# A two-helix minibinder against the Rubrivirga marina terminase small subunit

The binder covered a largely helical surface of the terminase small subunit from Rubrivirga marina, together with neighbouring loops.

Target sequence, possibly a single domain: MGSKRRRRLAGDRLETTARGEAEPRPFDLASPPRHLPLDEDAERLWRTHAPAAAERGDLDSATMMSFCLLCTQWSSVRSLLRRAHEAGDRGGLLTEQARAMVPDLIEQAEEWSLDGAVRADLASTAP

Starting binder, 64 residues: DEIKEELLEFYKENYPTYSKQLELFFKMINDNKFPKEEAKEVILLMYRLLRKTLRRIEELEKSE

This is the structural model for those sequences.
């Protein structure tokens, strides 16, 4: 039956290459590496954008750390904007801090061709 | 005030996450799981992020 073979093929033991290093294949990075501390929103951003980045050749084992930082910072700005929205009129300080983080986030996102997606996402999240 | 405290809490929640990510990346580099030259730039970016986060915590605590 197919589920047993699928589970074995997706197992951690199959991620080791002939070179003896843990080098994932392009689509093995569609999900974040297991031990990375990502919150749910950062993990969702990873799963959403990693397939295209891997297809382009931008995401691999050498660049995954940078992608982790991008997803984490993107999630953090989203969190600040959500908190600012919930605070209503009192949320100005939180909005200011989110906006202060945006230039660094956009600079990193440009290296992944995701700066447009970040801008669109934050515009729909901001009050 | 309450909003400054919420912002301080935000940075204090993020700092351990960034610190754990950096610790994991050093461990992976030491286990030869990444090319060392390419990893150097990522480590510098993470270090800058940790420094900025710590600086903001200090600023918010001092402005009380």
């Amino acid at each position: 039956m197919g589920s047993k073979r699928r589970r074995r093929l997706a197992g951690d033991r199959l991620e080791t290459t002939a070179r003896g290093e843990a080098e994932p294949r392009p689509f093995d990075l569609a999900s974040p590496p297991r031990h990375l501390p990502l919150d749910e929103d950062a993990e969702r951003l990873w799963r959403t954008h990693a397939p295209a980045a891997a297809e382009r050749g931008d995401l691999d084992s050498a660049t995954m750390m940078s992608f982790c930082l991008l997803c984490t910072q993107w999630s953090s700005v989203r969190s600040l904007l959500r908190r600012a929205h919930e605070a209503g009129d009192r949320g100005g300080l939180l909005t200011e801090q989110a906006r202060a983080m945006v230039p660094d986030l956009i600079e990193q996102a440009e290296e992944w061709s995701l700066d447009g997606a970040v801008r669109a996402d934050l515009a729909s999240t901001a009050p | 005030d309450e909003i400054k405290e919420e912002l301080l809490e935000f940075y204090k929640e993020n700092y351990p996450t960034y610190s754990k990510q950096l610790e994991l990346f050093f461990k992976m580099i030491n286990d030869n799981k990444f090319p060392k030259e390419e990893a150097k730039e990522v480590i510098l970016l993470m270090y800058r992020l940790l420094r900025k986060t710590l600086r903001r915590i200090e600023e918010l605590e001092k402005s009380e």

The binder's first helix ran from target L93 and L94, past R83, S76 and T72, to the loop holding L36 and P37. Its connecting loop and second helix lay around target M65 and L69. All structures and binding changes here were predicted by computation, not observed. Each variant was made from, and compared with, the best design so far, called the working design.

## Q21→M

Introduced into the binder, Q21→M was predicted to be about neutral for binding. In the first helix, Q21 had touched target C68 and hydrogen-bonded to T72 and the P37 backbone. Methionine reached all three without those bonds, suggesting that nonpolar contact could replace them. Glutamine stayed.

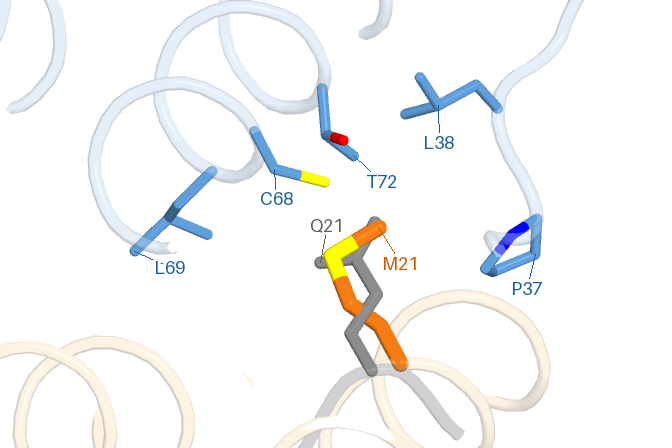
Q21→M beside target P37, C68 and T72, with the old side chain gray, the new one orange and target residues blue. Each close-up shows one of several predicted models, with close polar atoms joined by dashes; the discussion ignores those that don't recur across predictions.

## L45→M

Swapped into the working design, L45→M left predicted binding about the same. In the second helix, leucine had only grazed target L69, whereas methionine rested against L69 and Q108. The extra contact brought no clear benefit, and the mutation was dropped.

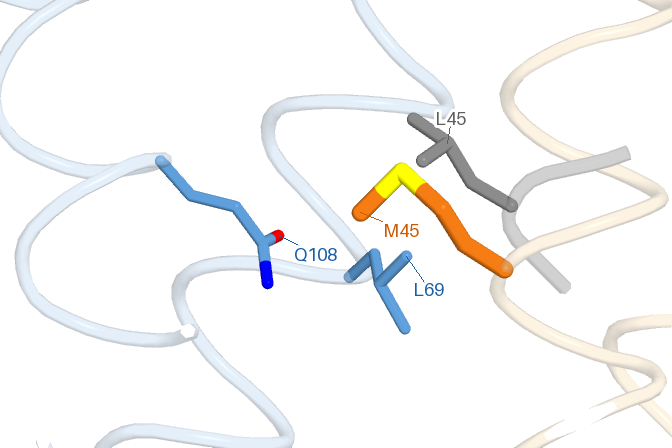
L45→M with target L69 and Q108.

## K4→L, L7→N and E38→T

Predicted binding under K4→L, L7→N and E38→T was impaired, and the binder could not be placed reliably. Binder K4 had touched target L93, L7 had sat against L93, L94 and Q97, and E38 had just brushed A62. Polar asparagine among target leucines was a plausible cause, though not isolated. None was kept.

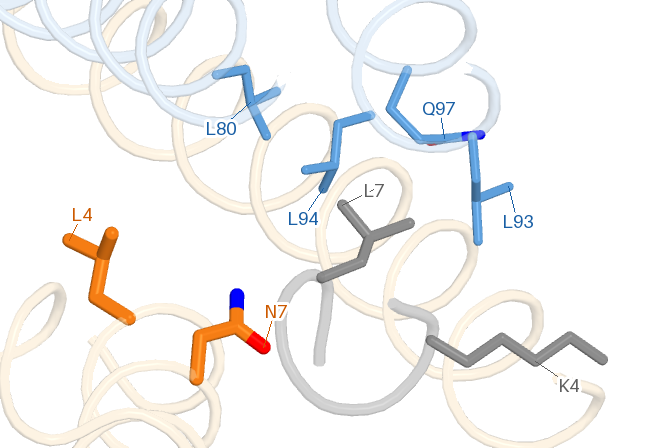
L7→N and K4→L, laid onto the earlier pose, near target L93, L94 and Q97.

## Q21→V

The Q21→V variant had weaker predicted binding than the working design and was discarded. Its placement was uncertain. Short, branched valine probably could not span target P37, C68 and T72 as glutamine and methionine had.

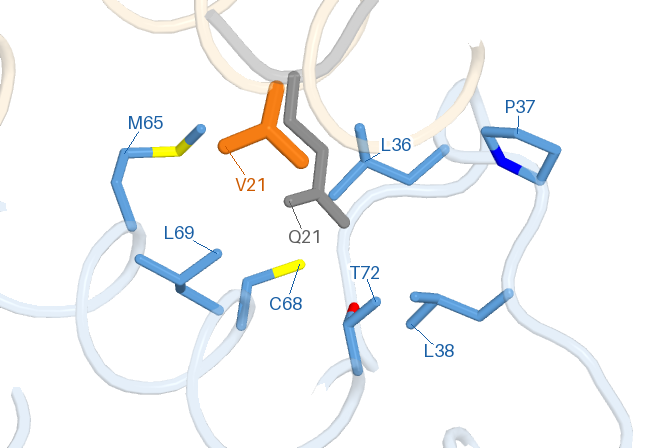
Q21→V among target P37, C68 and T72.

## L7→V, F10→L and E38→M

By prediction, L7→V, F10→L and E38→M left the binder holding the target less tightly, with no dependable binding mode. Binder F10 had covered target S76, S79, L80 and R83. Shrinking both it and its neighbour L7 may have underfilled the interface, although the mutation near target A62 could also have contributed. The set was rejected.

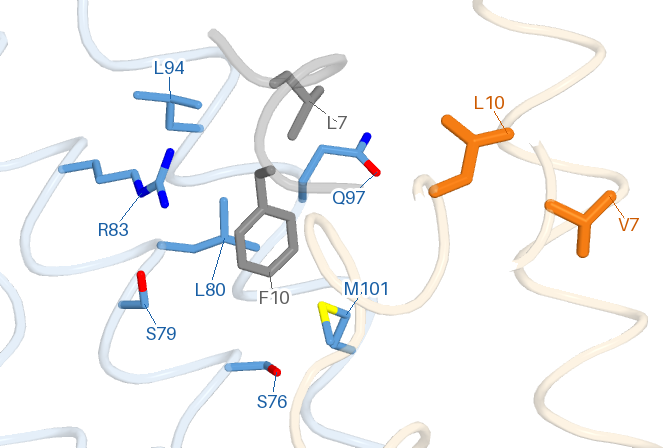
F10→L and L7→V, laid onto the earlier pose, near target L80, R83 and L94.

## E6→I

E6→I was a predicted improvement and entered the working design. In the first helix, glutamate had lain against target R83 without a salt bridge. Isoleucine kept that contact and added L94, probably extending the hydrophobic patch around binder L7. Elsewhere, binder F10 reached target M101 and binder R48 paired with target D104, while binder Y18 lost its hydrogen bond to target S76.

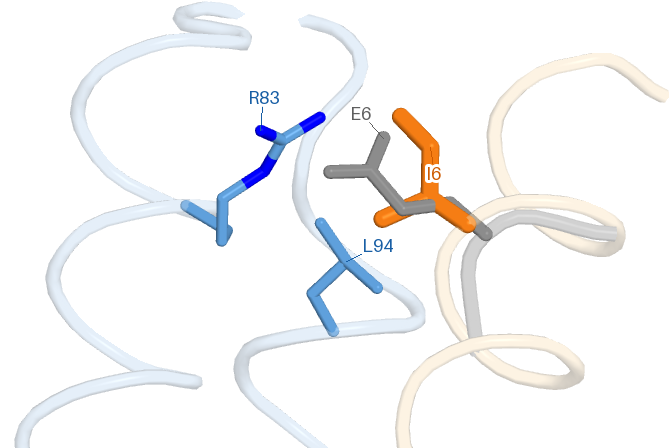
E6→I with target R83 and L94.

## Q21→A, L24→F and F25→Q

Together, Q21→A, L24→F and F25→Q sharply impaired predicted binding, left the complex uncertain and were dropped. Binder L24 had touched target H35 and L36, and F25 had covered M65 and C68. Shortening residue 21 and making residue 25 polar could each have weakened the contact around C68, but the effects were not separable.

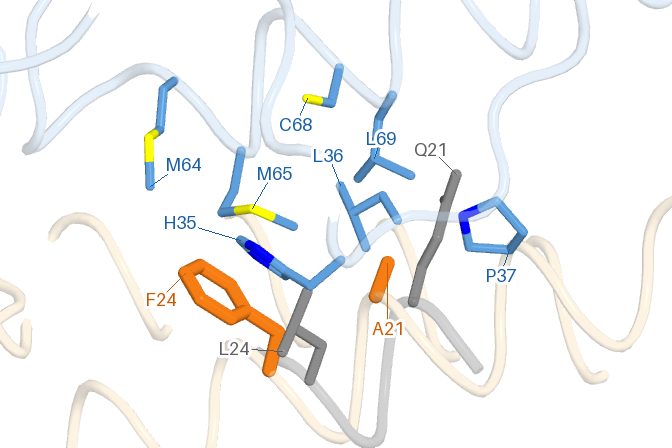
Q21→A and L24→F near target H35, L36, P37 and C68.

## L49→V

Predicted binding under L49→V was roughly preserved. This second-helix residue traded target Q73 for L69, and binder R48 lost its salt bridge to target D104. Either aliphatic side chain seemed acceptable, and leucine remained.

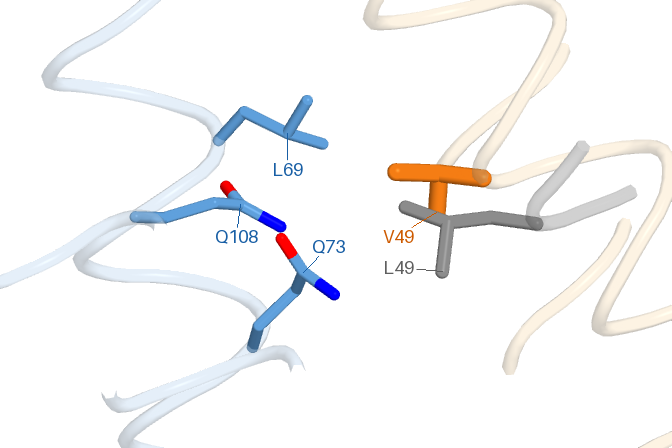
L49→V with target L69 and Q73.

## L7→M and F25→R

The variant with L7→M and F25→R was predicted to bind more weakly, could not be positioned with confidence and was set aside. Binder L7 had fitted against target L80, L93, L94 and Q97. Methionine might have fitted less well, or arginine at 25 might have brought a charge against nonpolar target M65 and C68.

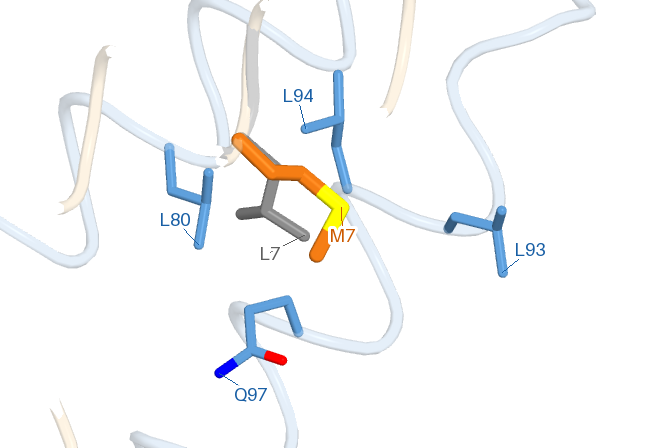
L7→M among target L80, L93, L94 and Q97.

## I3→Q

I3→Q was expected to tighten binding and was carried forward. Near the binder's N-terminus, isoleucine had touched target R90, L93 and L94. Glutamine still touched L93 and hydrogen-bonded to its backbone and to D89. Those bonds probably suited this partly polar edge, even though binder R48 lost its pairing with target D104.

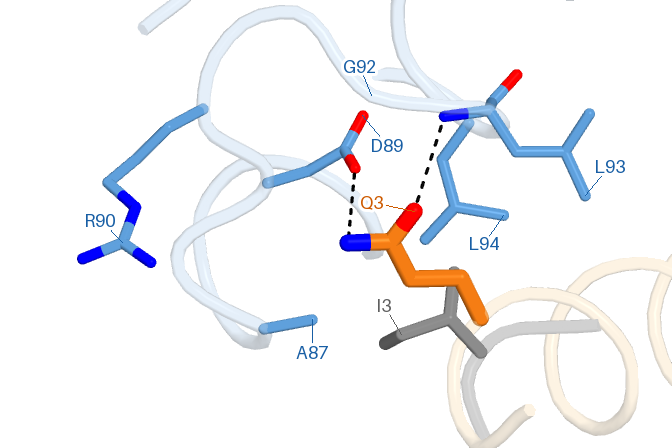
I3→Q with target D89, R90, L93 and L94.

## Q3→L

Q3→L was a large predicted setback and was not kept. Leucine could not make glutamine's hydrogen bonds to target D89 and L93, and no reliable placement emerged. Since isoleucine had been tolerated here, lost polarity alone did not explain the size of the drop.

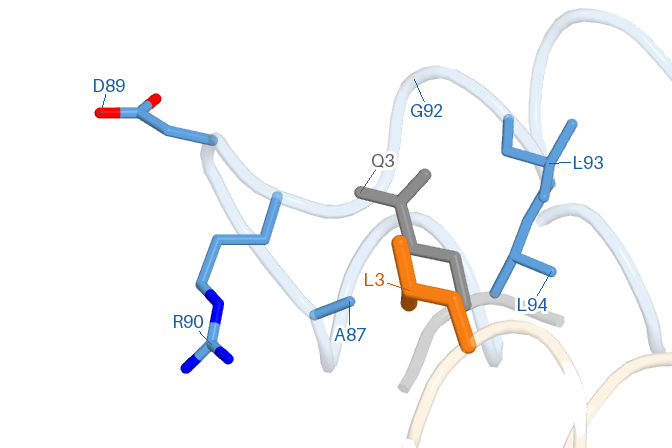
Q3→L near target D89 and L93.

## E13→K and Q21→R

Swapped in together, E13→K and Q21→R greatly weakened predicted binding, left the binder's position unresolved and were rejected. Binder E13 had formed a salt bridge with target R83, which lysine would be expected to repel. Arginine at 21 may also have been too bulky between target P37 and T72.

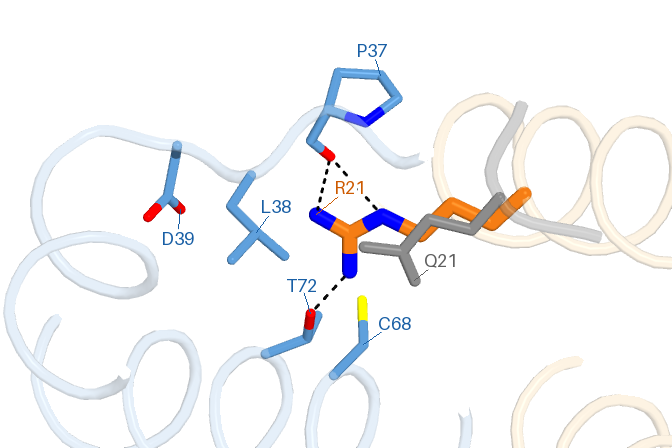
Q21→R near target P37, C68 and T72.

## T17→L and L24→F

Under T17→L and L24→F, predicted binding improved, and both were adopted. Binder T17 had hardly reached target P37, whereas leucine lay against it. Phenylalanine at 24 kept target H35 and L36 and added P33 and P37. Fuller nonpolar coverage of this loop probably helped, though neither mutation was tried alone. The earlier loss with L24→F therefore more likely came from its companions.

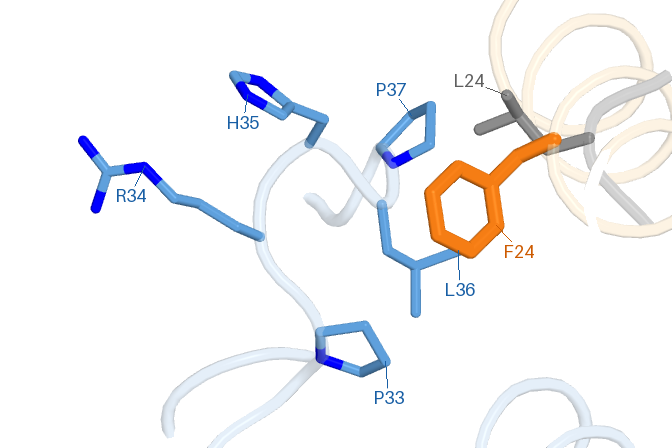
L24→F along target P33, H35, L36 and P37.

## F34→M

The F34→M variant had stronger predicted binding and became the working design. In the binder's loop, phenylalanine had touched target S61, A62, M64 and M65. Methionine touched only M65, which binder M46 now also reached. A flexible side chain may have let the binder settle around M65, but the contacts did not clearly explain the gain.

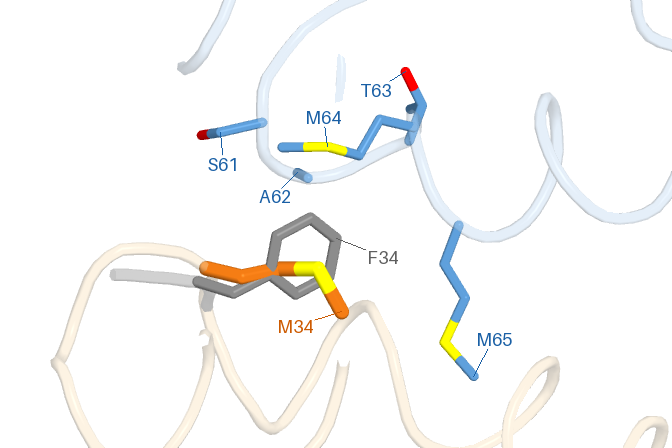
F34→M near target S61, A62, M64 and M65.

## Q21→E

Q21→E was predicted to loosen binding and was discarded. Glutamate kept target C68 and the hydrogen bond to T72 but lost P37. Binder L17 also lost target P37, and binder Y18 lost a hydrogen bond to target Q73. Because methionine had managed without the backbone bond, an unfavorable charge was the likelier cause.

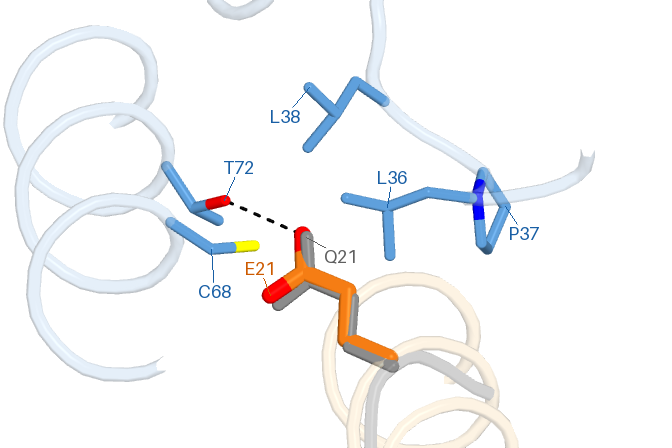
Q21→E with target P37, C68 and T72.

## N14→Q, Y18→R and K52→E

Introduced together, N14→Q, Y18→R and K52→E improved predicted binding and were all kept. Binder N14 had scarcely reached target S76, while the longer glutamine hydrogen-bonded to it. Binder Y18 had touched target T72 and bonded to Q73, whereas arginine bonded to both Q73 and S76. Residue 52 made no lasting target contact before or after. The richer polar network may have outweighed small packing losses at binder L7, F10 and L49, but no mutation was isolated.

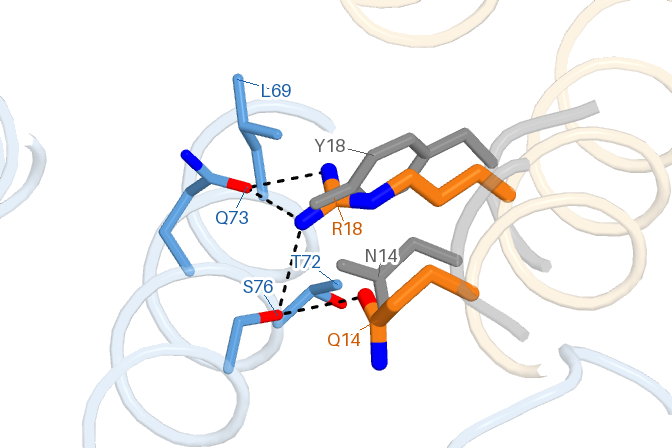
Y18→R and N14→Q with target T72, Q73 and S76.

## M28→L

Swapped into the working design, M28→L made little difference to predicted binding. Late in the first helix, this residue exchanged one nonpolar partner, target M64, for another, F27. Methionine was retained.

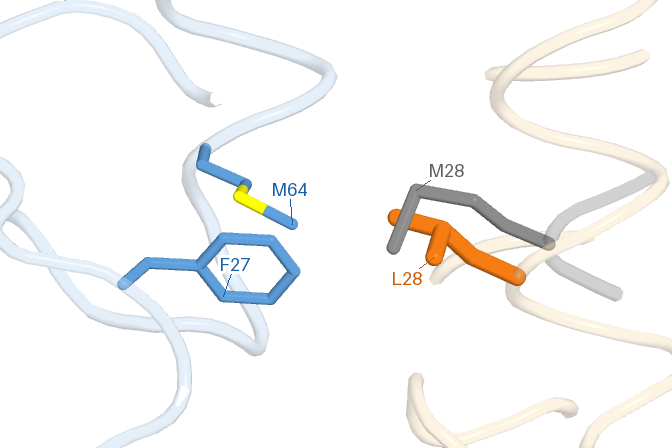
M28→L with target F27 and M64.

## The final design and what the target favored

The best design carried I3→Q, E6→I, N14→Q, T17→L, Y18→R, L24→F, F34→M and K52→E. It was predicted to bind far better than the starting design, with a confidently modelled interface.

Final binder: DEQKEILLEFYKEQYPLRSKQLEFFFKMINDNKMPKEEAKEVILLMYRLLRETLRRIEELEKSE

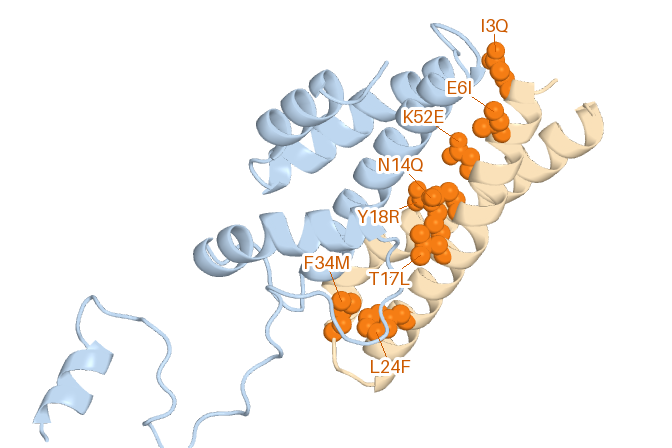
The final complex, with the target pale blue, the binder pale orange and side chains that differ from the start as orange spheres.

The predictions favored hydrophobic side chains at both ends of the first helix's contact surface. Binder I6, L7 and F10 covered the patch around target L80, L93 and L94, while L17 and F24 covered the target loop from P33 to D39. Binder F25, M34, V42 and M46 surrounded target M65.

Polar groups were favored between and beside these patches: binder Q3 at the target L93 backbone, E13 opposite target R83, and Q14 and R18 at target S76 and Q73. Binder position 21 suited a long, uncharged side chain, glutamine or methionine. Conservative swaps at binder 28, 45 and 49 changed little.

The predictions argued against leucine at binder position 3 and valine or glutamate at 21. On the weaker evidence of combined mutations, they also disfavored replacing L7, shrinking F10, putting lysine at 13 or alanine or arginine at 21, and making position 25 polar or charged.